Biochemist: This site on a Clostridium phage protein mixes greasy side chains with charged ones. How can a binder cover the first without stranding the second away from water?

The target: MAKKDFKNFRDPVVYVLNQELRKRNLRNKVSIEPGWDGELIQYPVELIRDSNKKVTKIIYATGADQWSQKLIRDGTGKIYQVKTTFPDSSTETIQINRFDNVVNTITEV

The starting minibinder: GLLRRGETMSIDELIDQIRERLRKRSPEEAREFAEFAKEFRRWERDAGLPSDVLAAAAVASMFQMFRSLAREQ

Computed backbone of the complex, before any changes:
Amino acid sequence: MAKKDFKNFRDPVVYVLNQELRKRNLRNKVSIEPGWDGELIQYPVELIRDSNKKVTKIIYATGADQWSQKLIRDGTGKIYQVKTTFPDSSTETIQINRFDNVVNTITEV
Amino acid sequence: GLLRRGETMSIDELIDQIRERLRKRSPEEAREFAEFAKEFRRWERDAGLPSDVLAAAAVASMFQMFRSLAREQ
């Protein structure tokens, strides 16, 4: 079955987050310890951008394991919903509510 | 799902739920996740704003992790 199992912060999505934090010259405290080096599955990450170069979708993996997050922005340009499409093509959407520029709460839509 | 449609959960509650469920499986995994979550929250507040893309992806992924753990338990 091509379904992703999200029971571990070492999942591909957490890996992507960790890599982006590393690019920002962050301390190794966010690093995902050695298990990432032992994973055999490549997690190519593709960013889809609109004409203004803003990321609108993140695509993880390839083939039958592929899944994605569509980033839906409000009128101010902030991402307020994420629609996840799983390898079996099912979808789930959450709404992100911010306070003082940080994510504060989420709502399942 | 674990929330009724329209029901709201704080990010701190989401993080706590993941930690508690990971602790049932492995105290070591729970501690590793706690360190990750602590650093993620710190970067949101203290080091400058992370991109809204990074924050959104991380939060959505943590929510999916929570759902997977809850479904299994």

Structural biologist: Every structure and binding outcome here is computed, not measured. Each mutant builds on the best design so far, the template.

Biochemist: Is predicted binding weaker or stronger with Glu39Lys?

Structural biologist: Neither. In the binder's second helix, lysine adds a salt bridge to target Asp5 and packing against Phe6, but binder Arg5 loses target Val109. The template stays.

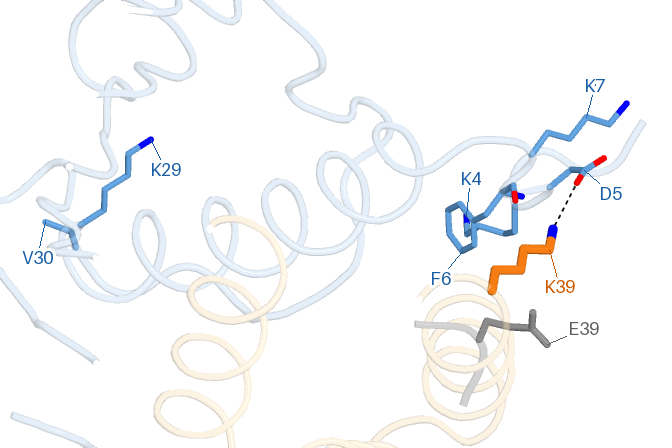
Glu39Lys is shown near target Asp5 and Phe6, with the old side chain gray, the new orange and target residues blue. These views use one predicted model apiece and draw its polar contacts as dashes; the text counts only contacts that most of the models share.

Biochemist: Predicted gain, loss or no change from Phe33Leu?

Structural biologist: A large loss. The second-helix phenylalanine rests against target Phe9; leucine finds no lasting partner, and the binder shifts. The ring may help seat it.

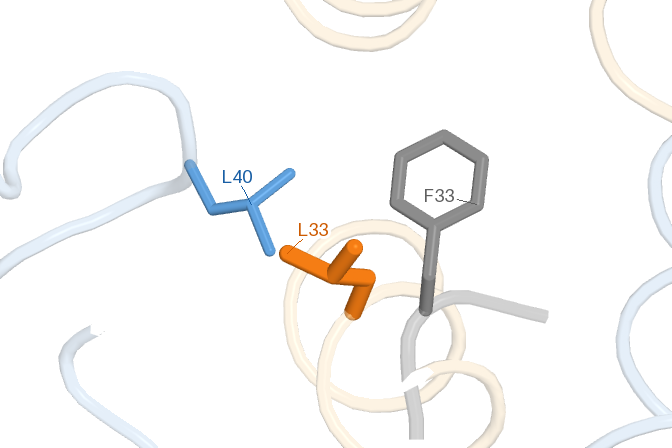
Phe33Leu appears near target Leu40, with the old binder overlaid on the new pose.

Biochemist: Is Glu72Lys expected to bind worse?

Structural biologist: Yes, worse. Reversing this third-helix charge removes a salt bridge to target Lys7, which lysine would probably repel.

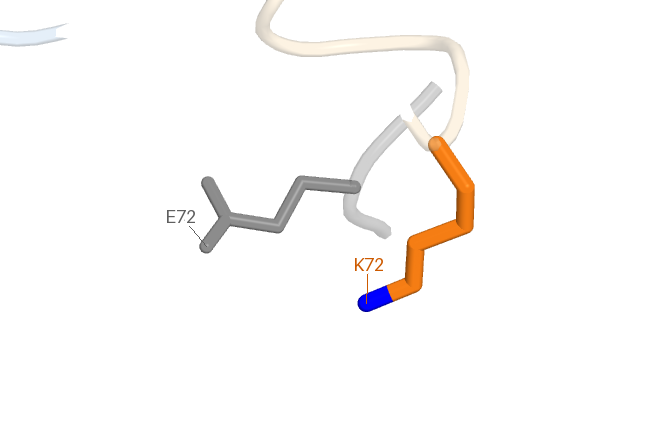
Glu72Lys is overlaid, with no target residue close enough to draw.

Biochemist: Good or bad for modelled binding: Leu49Glu?

Structural biologist: Good. This third-helix leucine only grazes target Asn101, whereas glutamate pairs with target Arg73, plausibly anchoring the shifted pose. This becomes the template.

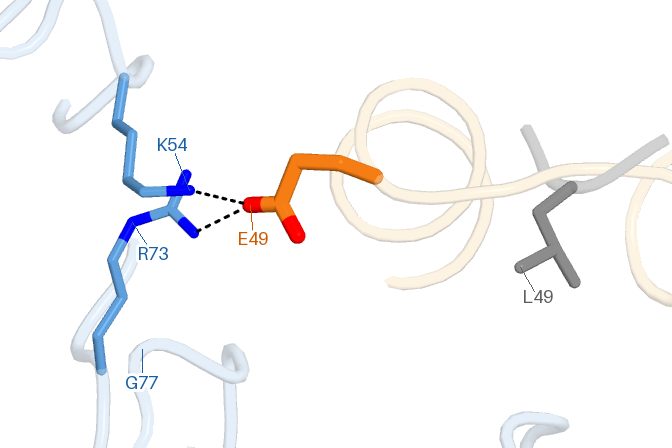
Leu49Glu is overlaid near target Lys54 and Arg73.

Biochemist: Weaker or stronger in the model with Ala58Glu?

Structural biologist: Weaker. Alanine in the third helix brushes target Val13; glutamate finds no partner, and binder Phe33 and Phe36 lose packing. Its size or charge may fit poorly.

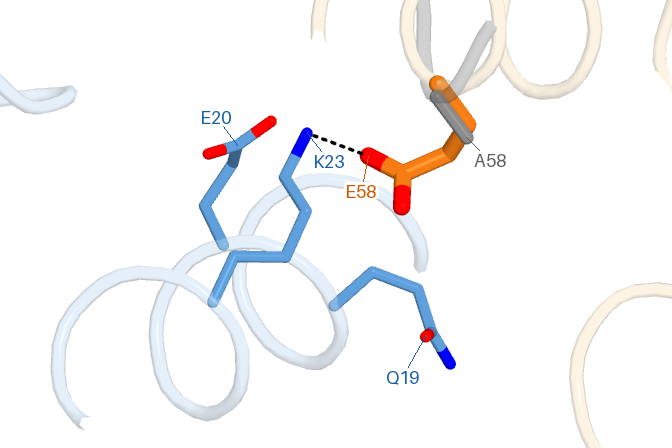
Ala58Glu is overlaid near target Glu20 and Lys23.

Biochemist: Computed gain, loss or no change from Glu39Arg/Ala57Ser/Ser61Gln?

Structural biologist: Gain. In the third helix, position 57 trades packing against target Val16 for a hydrogen bond to target Gln69. Position 61 gives up its own bond to that residue, and binder Arg39 has no steady partner. All three enter the template, their contributions unresolved.

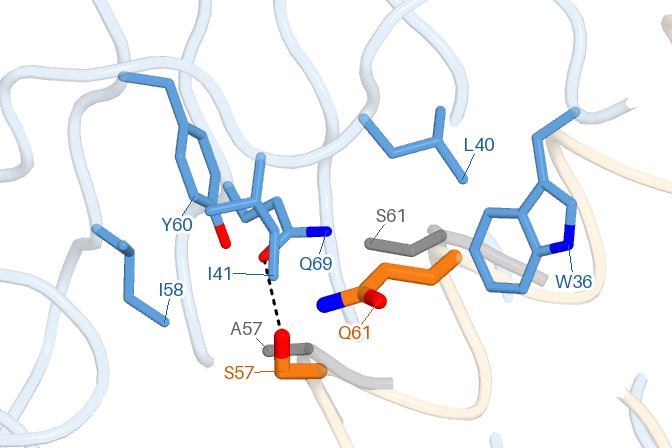
Ala57Ser and Ser61Gln are overlaid near target Tyr60 and Gln69.

Biochemist: Is Leu3Tyr/Glu49Ile/Val53Ile predicted to bind worse?

Structural biologist: Yes, far worse. Position 49 loses its salt bridge to target Arg73 and hydrogen bond to the target's Val55 backbone. That seems the likeliest cause, since loop position 3 stays marginal and 53 keeps its partners, but nothing is isolated.

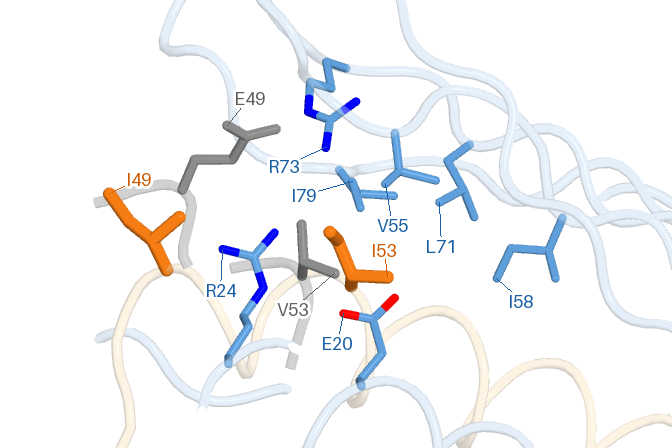
Glu49Ile and Val53Ile appear with target Val55, Leu71 and Arg73.

Biochemist: Good or bad for predicted binding: Val53Ala/Phe63Gln/Arg71Trp?

Structural biologist: Very bad. Along the third helix, Ala53 no longer reaches target Leu71 and Ile79. Binder Gln63 hydrogen-bonds to target Glu108 but brings a polar group beside two isoleucines, while position 71 stays unengaged. Poorer hydrophobic packing may be responsible.

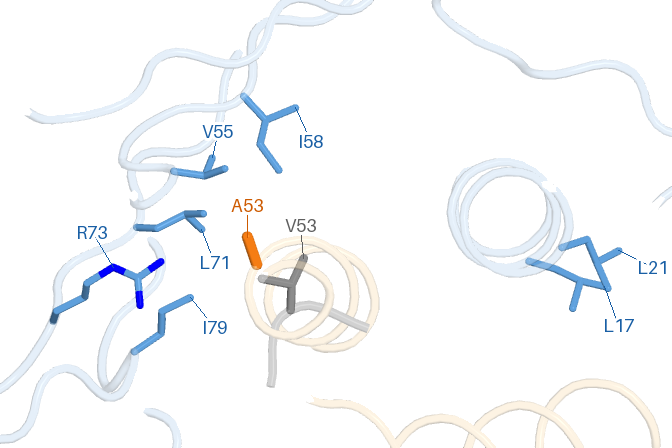
Val53Ala appears with target Val55, Leu71 and Ile79.

Biochemist: Should we expect weaker or stronger binding with Glu49Asp/Gln61Ser?

Structural biologist: Weaker. Binder Ser61 regains its hydrogen bond to target Gln69, but Asp49 holds none of glutamate's contacts, perhaps for lack of reach.

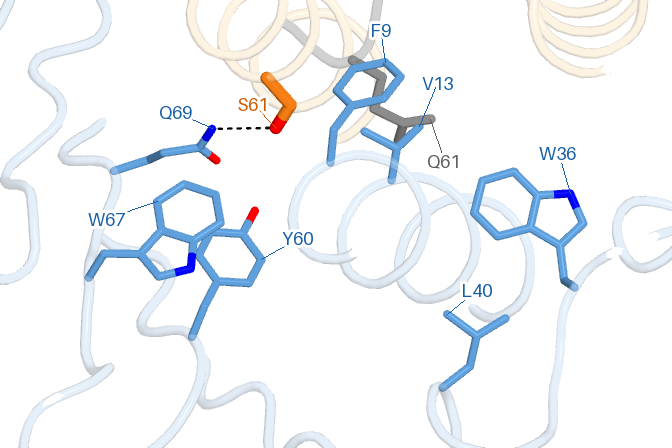
Gln61Ser appears with target Tyr60 and Gln69.

Biochemist: Modelled gain, loss or no change from Glu44Arg/Glu49Ser?

Structural biologist: Loss. Second-helix Arg44 still bonds to the backbone of target Val103, but binder Ser49 loses the link to target Arg73, making it the likelier culprit.

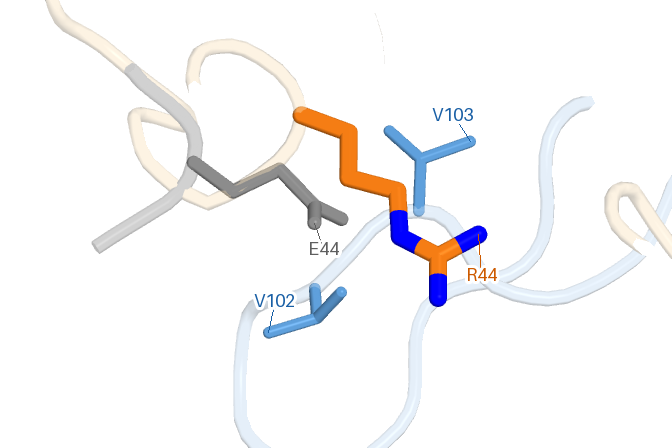
Glu44Arg appears with target Val102 and Val103.

Biochemist: Is Glu49Asp alone expected to bind worse?

Structural biologist: Yes, worse. Aspartate, one carbon shorter, pairs with target Lys78 instead of Arg73 and loses the bond to target Val55 as the binder shifts. Length apparently matters as well as charge.

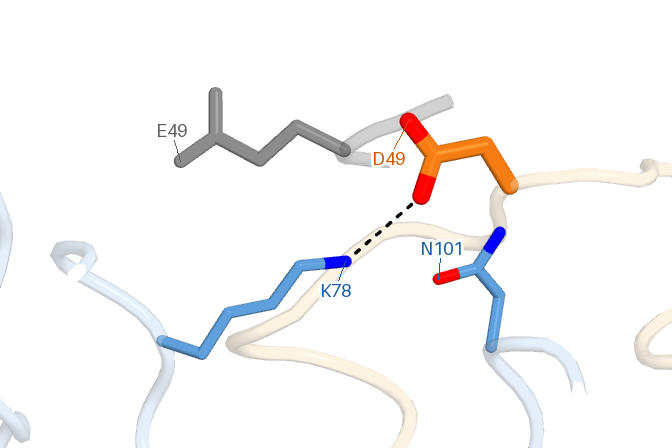
Glu49Asp is overlaid near target Lys78 and Asn101.

Biochemist: Good or bad for computed binding: Glu32Tyr/Arg45Tyr/Leu54Tyr?

Structural biologist: Bad. In the second helix, Tyr32 gains target Arg10 and Trp36, while position 45 stays unengaged. Third-helix position 54 moves from target Leu21 to Val16 and Glu20. The rings may displace the binder, which loses packing and a hydrogen bond at target Val103.

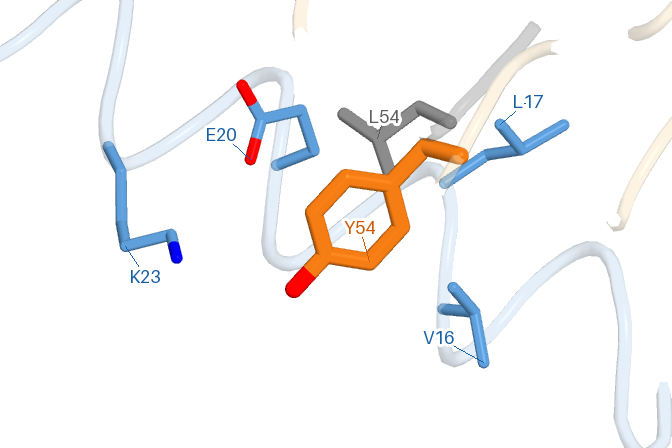
Leu54Tyr is overlaid near target Val16 and Glu20.

Biochemist: Is predicted binding weaker or stronger with Glu44Ser/Val59Ala?

Structural biologist: Stronger. Serine keeps the bond to the target's Val103 backbone, while third-helix alanine only skims target Ile94 and Ile96, where valine packs. Binder Ser57 adds a backbone hydrogen bond to target Gln69. Smaller residues might let the helices settle, though neither earns separate credit. Both join the template.

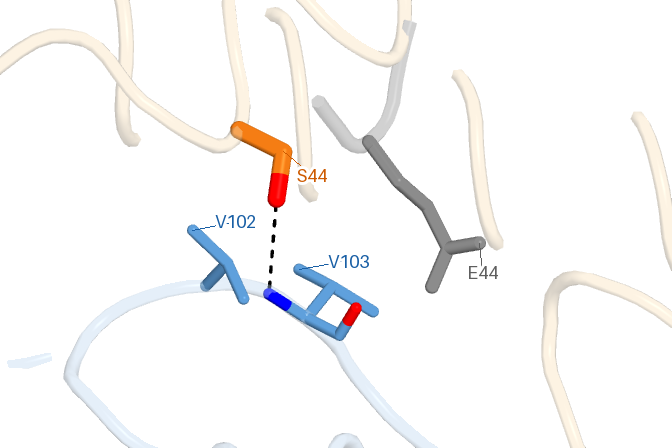
Glu44Ser appears with target Val102 and Val103.

Biochemist: Expected gain, loss or no change from Phe33Ile/Phe63Ala?

Structural biologist: Loss. Position 33, unengaged in this template, gains contact with target Phe9, but position 63 surrenders most of its packing against target Ile94, Ile106 and Glu108. Binder Gln64 also loses its bond to target Glu92. Either replacement could be responsible.

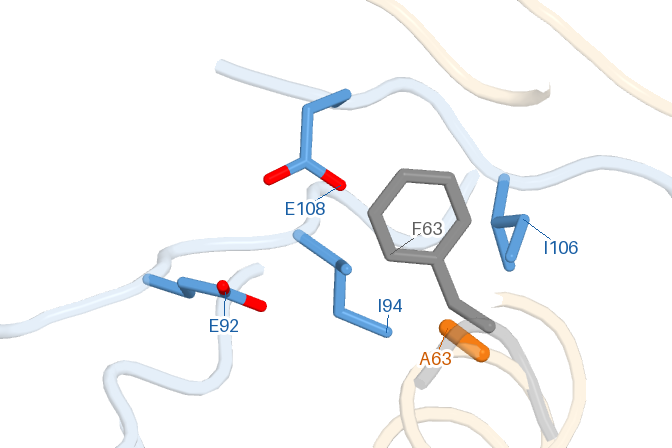
Phe63Ala appears with target Ile94, Ile106 and Glu108.

Biochemist: Is Gln64Tyr predicted to bind worse?

Structural biologist: No, about equally. This third-helix position exchanges its hydrogen bond to target Glu92 for broader packing across target Thr84, Phe86 and Glu92, seemingly an even trade. The template stays.

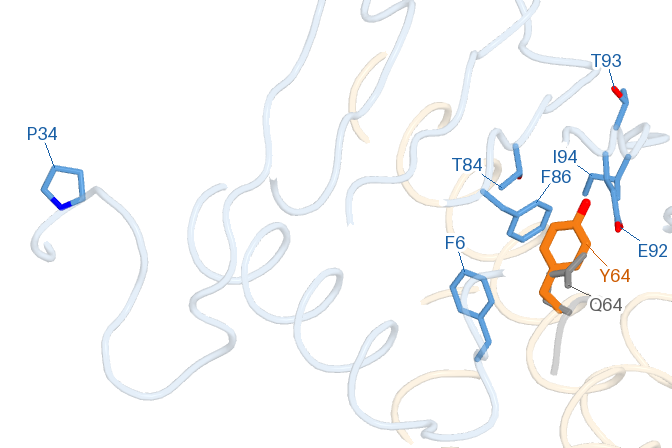
Gln64Tyr appears with target Thr84, Phe86 and Glu92.

Biochemist: Good or bad for modelled binding: Arg5Lys/Phe63Ala?

Structural biologist: Neither good nor bad. Loop position 5 still rests on target Val109. Binder Ala63 again sheds packing, but new contacts may compensate, including a salt bridge from binder Asp52 to target Arg73. The ring thus seems dispensable in this pairing, though the template keeps it.

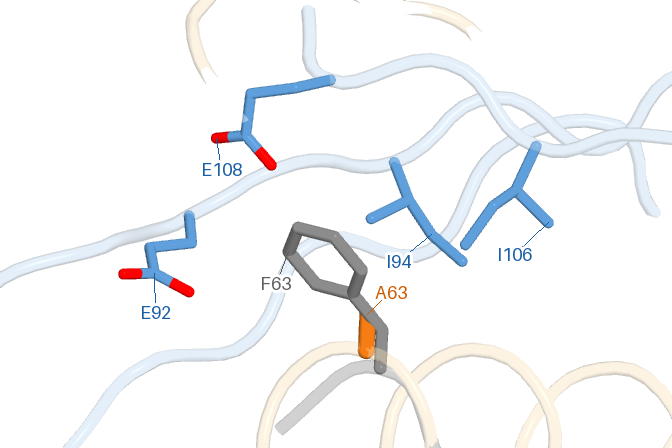
Phe63Ala is drawn beside target Ile94, Ile106 and Glu108.

Biochemist: Which design comes out best?

Structural biologist: The one carrying Glu39Arg/Glu44Ser/Leu49Glu/Ala57Ser/Val59Ala/Ser61Gln. It is predicted to bind far better than the start, with a confidently modelled interface.

Its sequence: GLLRRGETMSIDELIDQIRERLRKRSPEEAREFAEFAKRFRRWSRDAGEPSDVLAASAAAQMFQMFRSLAREQ

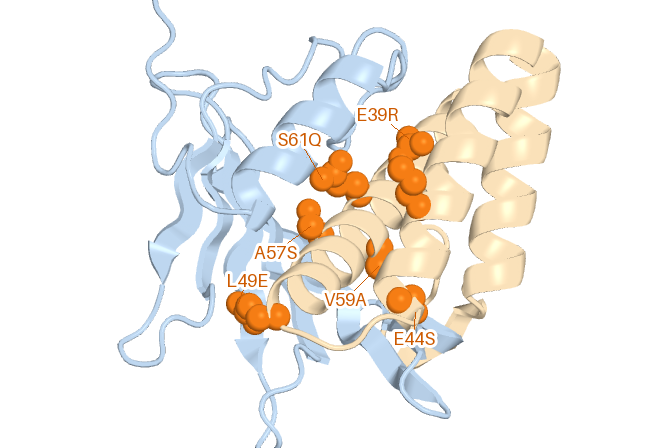
The final complex shows the target pale blue, the binder pale orange and the changed side chains as orange spheres.

Biochemist: So what does this target want from a binder?

Structural biologist: The predictions favor a short strand and a helix working together. Binder Gly6, Met9 and Ile11 pair backbone to backbone with target Glu108, Ile106 and Asn104. The third helix lays hydrophobic Val53, Ala56, Ala60 and Phe63 against the target's strands, flanked by salt bridges: binder Glu49 to target Arg73, binder Asp52 to target Arg98, and binder Arg67 to target Glu92 and Glu108.

Glutamate at binder position 49 has the clearest support. Small residues at 44 and 59 are favored together, and polar Ser57 and Gln61, facing target Tyr60 and Gln69, are favored in combination with binder Arg39. Position 64 accepts glutamine or tyrosine.

The predictions discourage shortening or neutralizing binder Glu49, and placing leucine at 33, glutamate at 58 or lysine at 72. Alanine at 53, glutamine at 63 and tyrosine at 54 also look risky, though each is seen only alongside other replacements.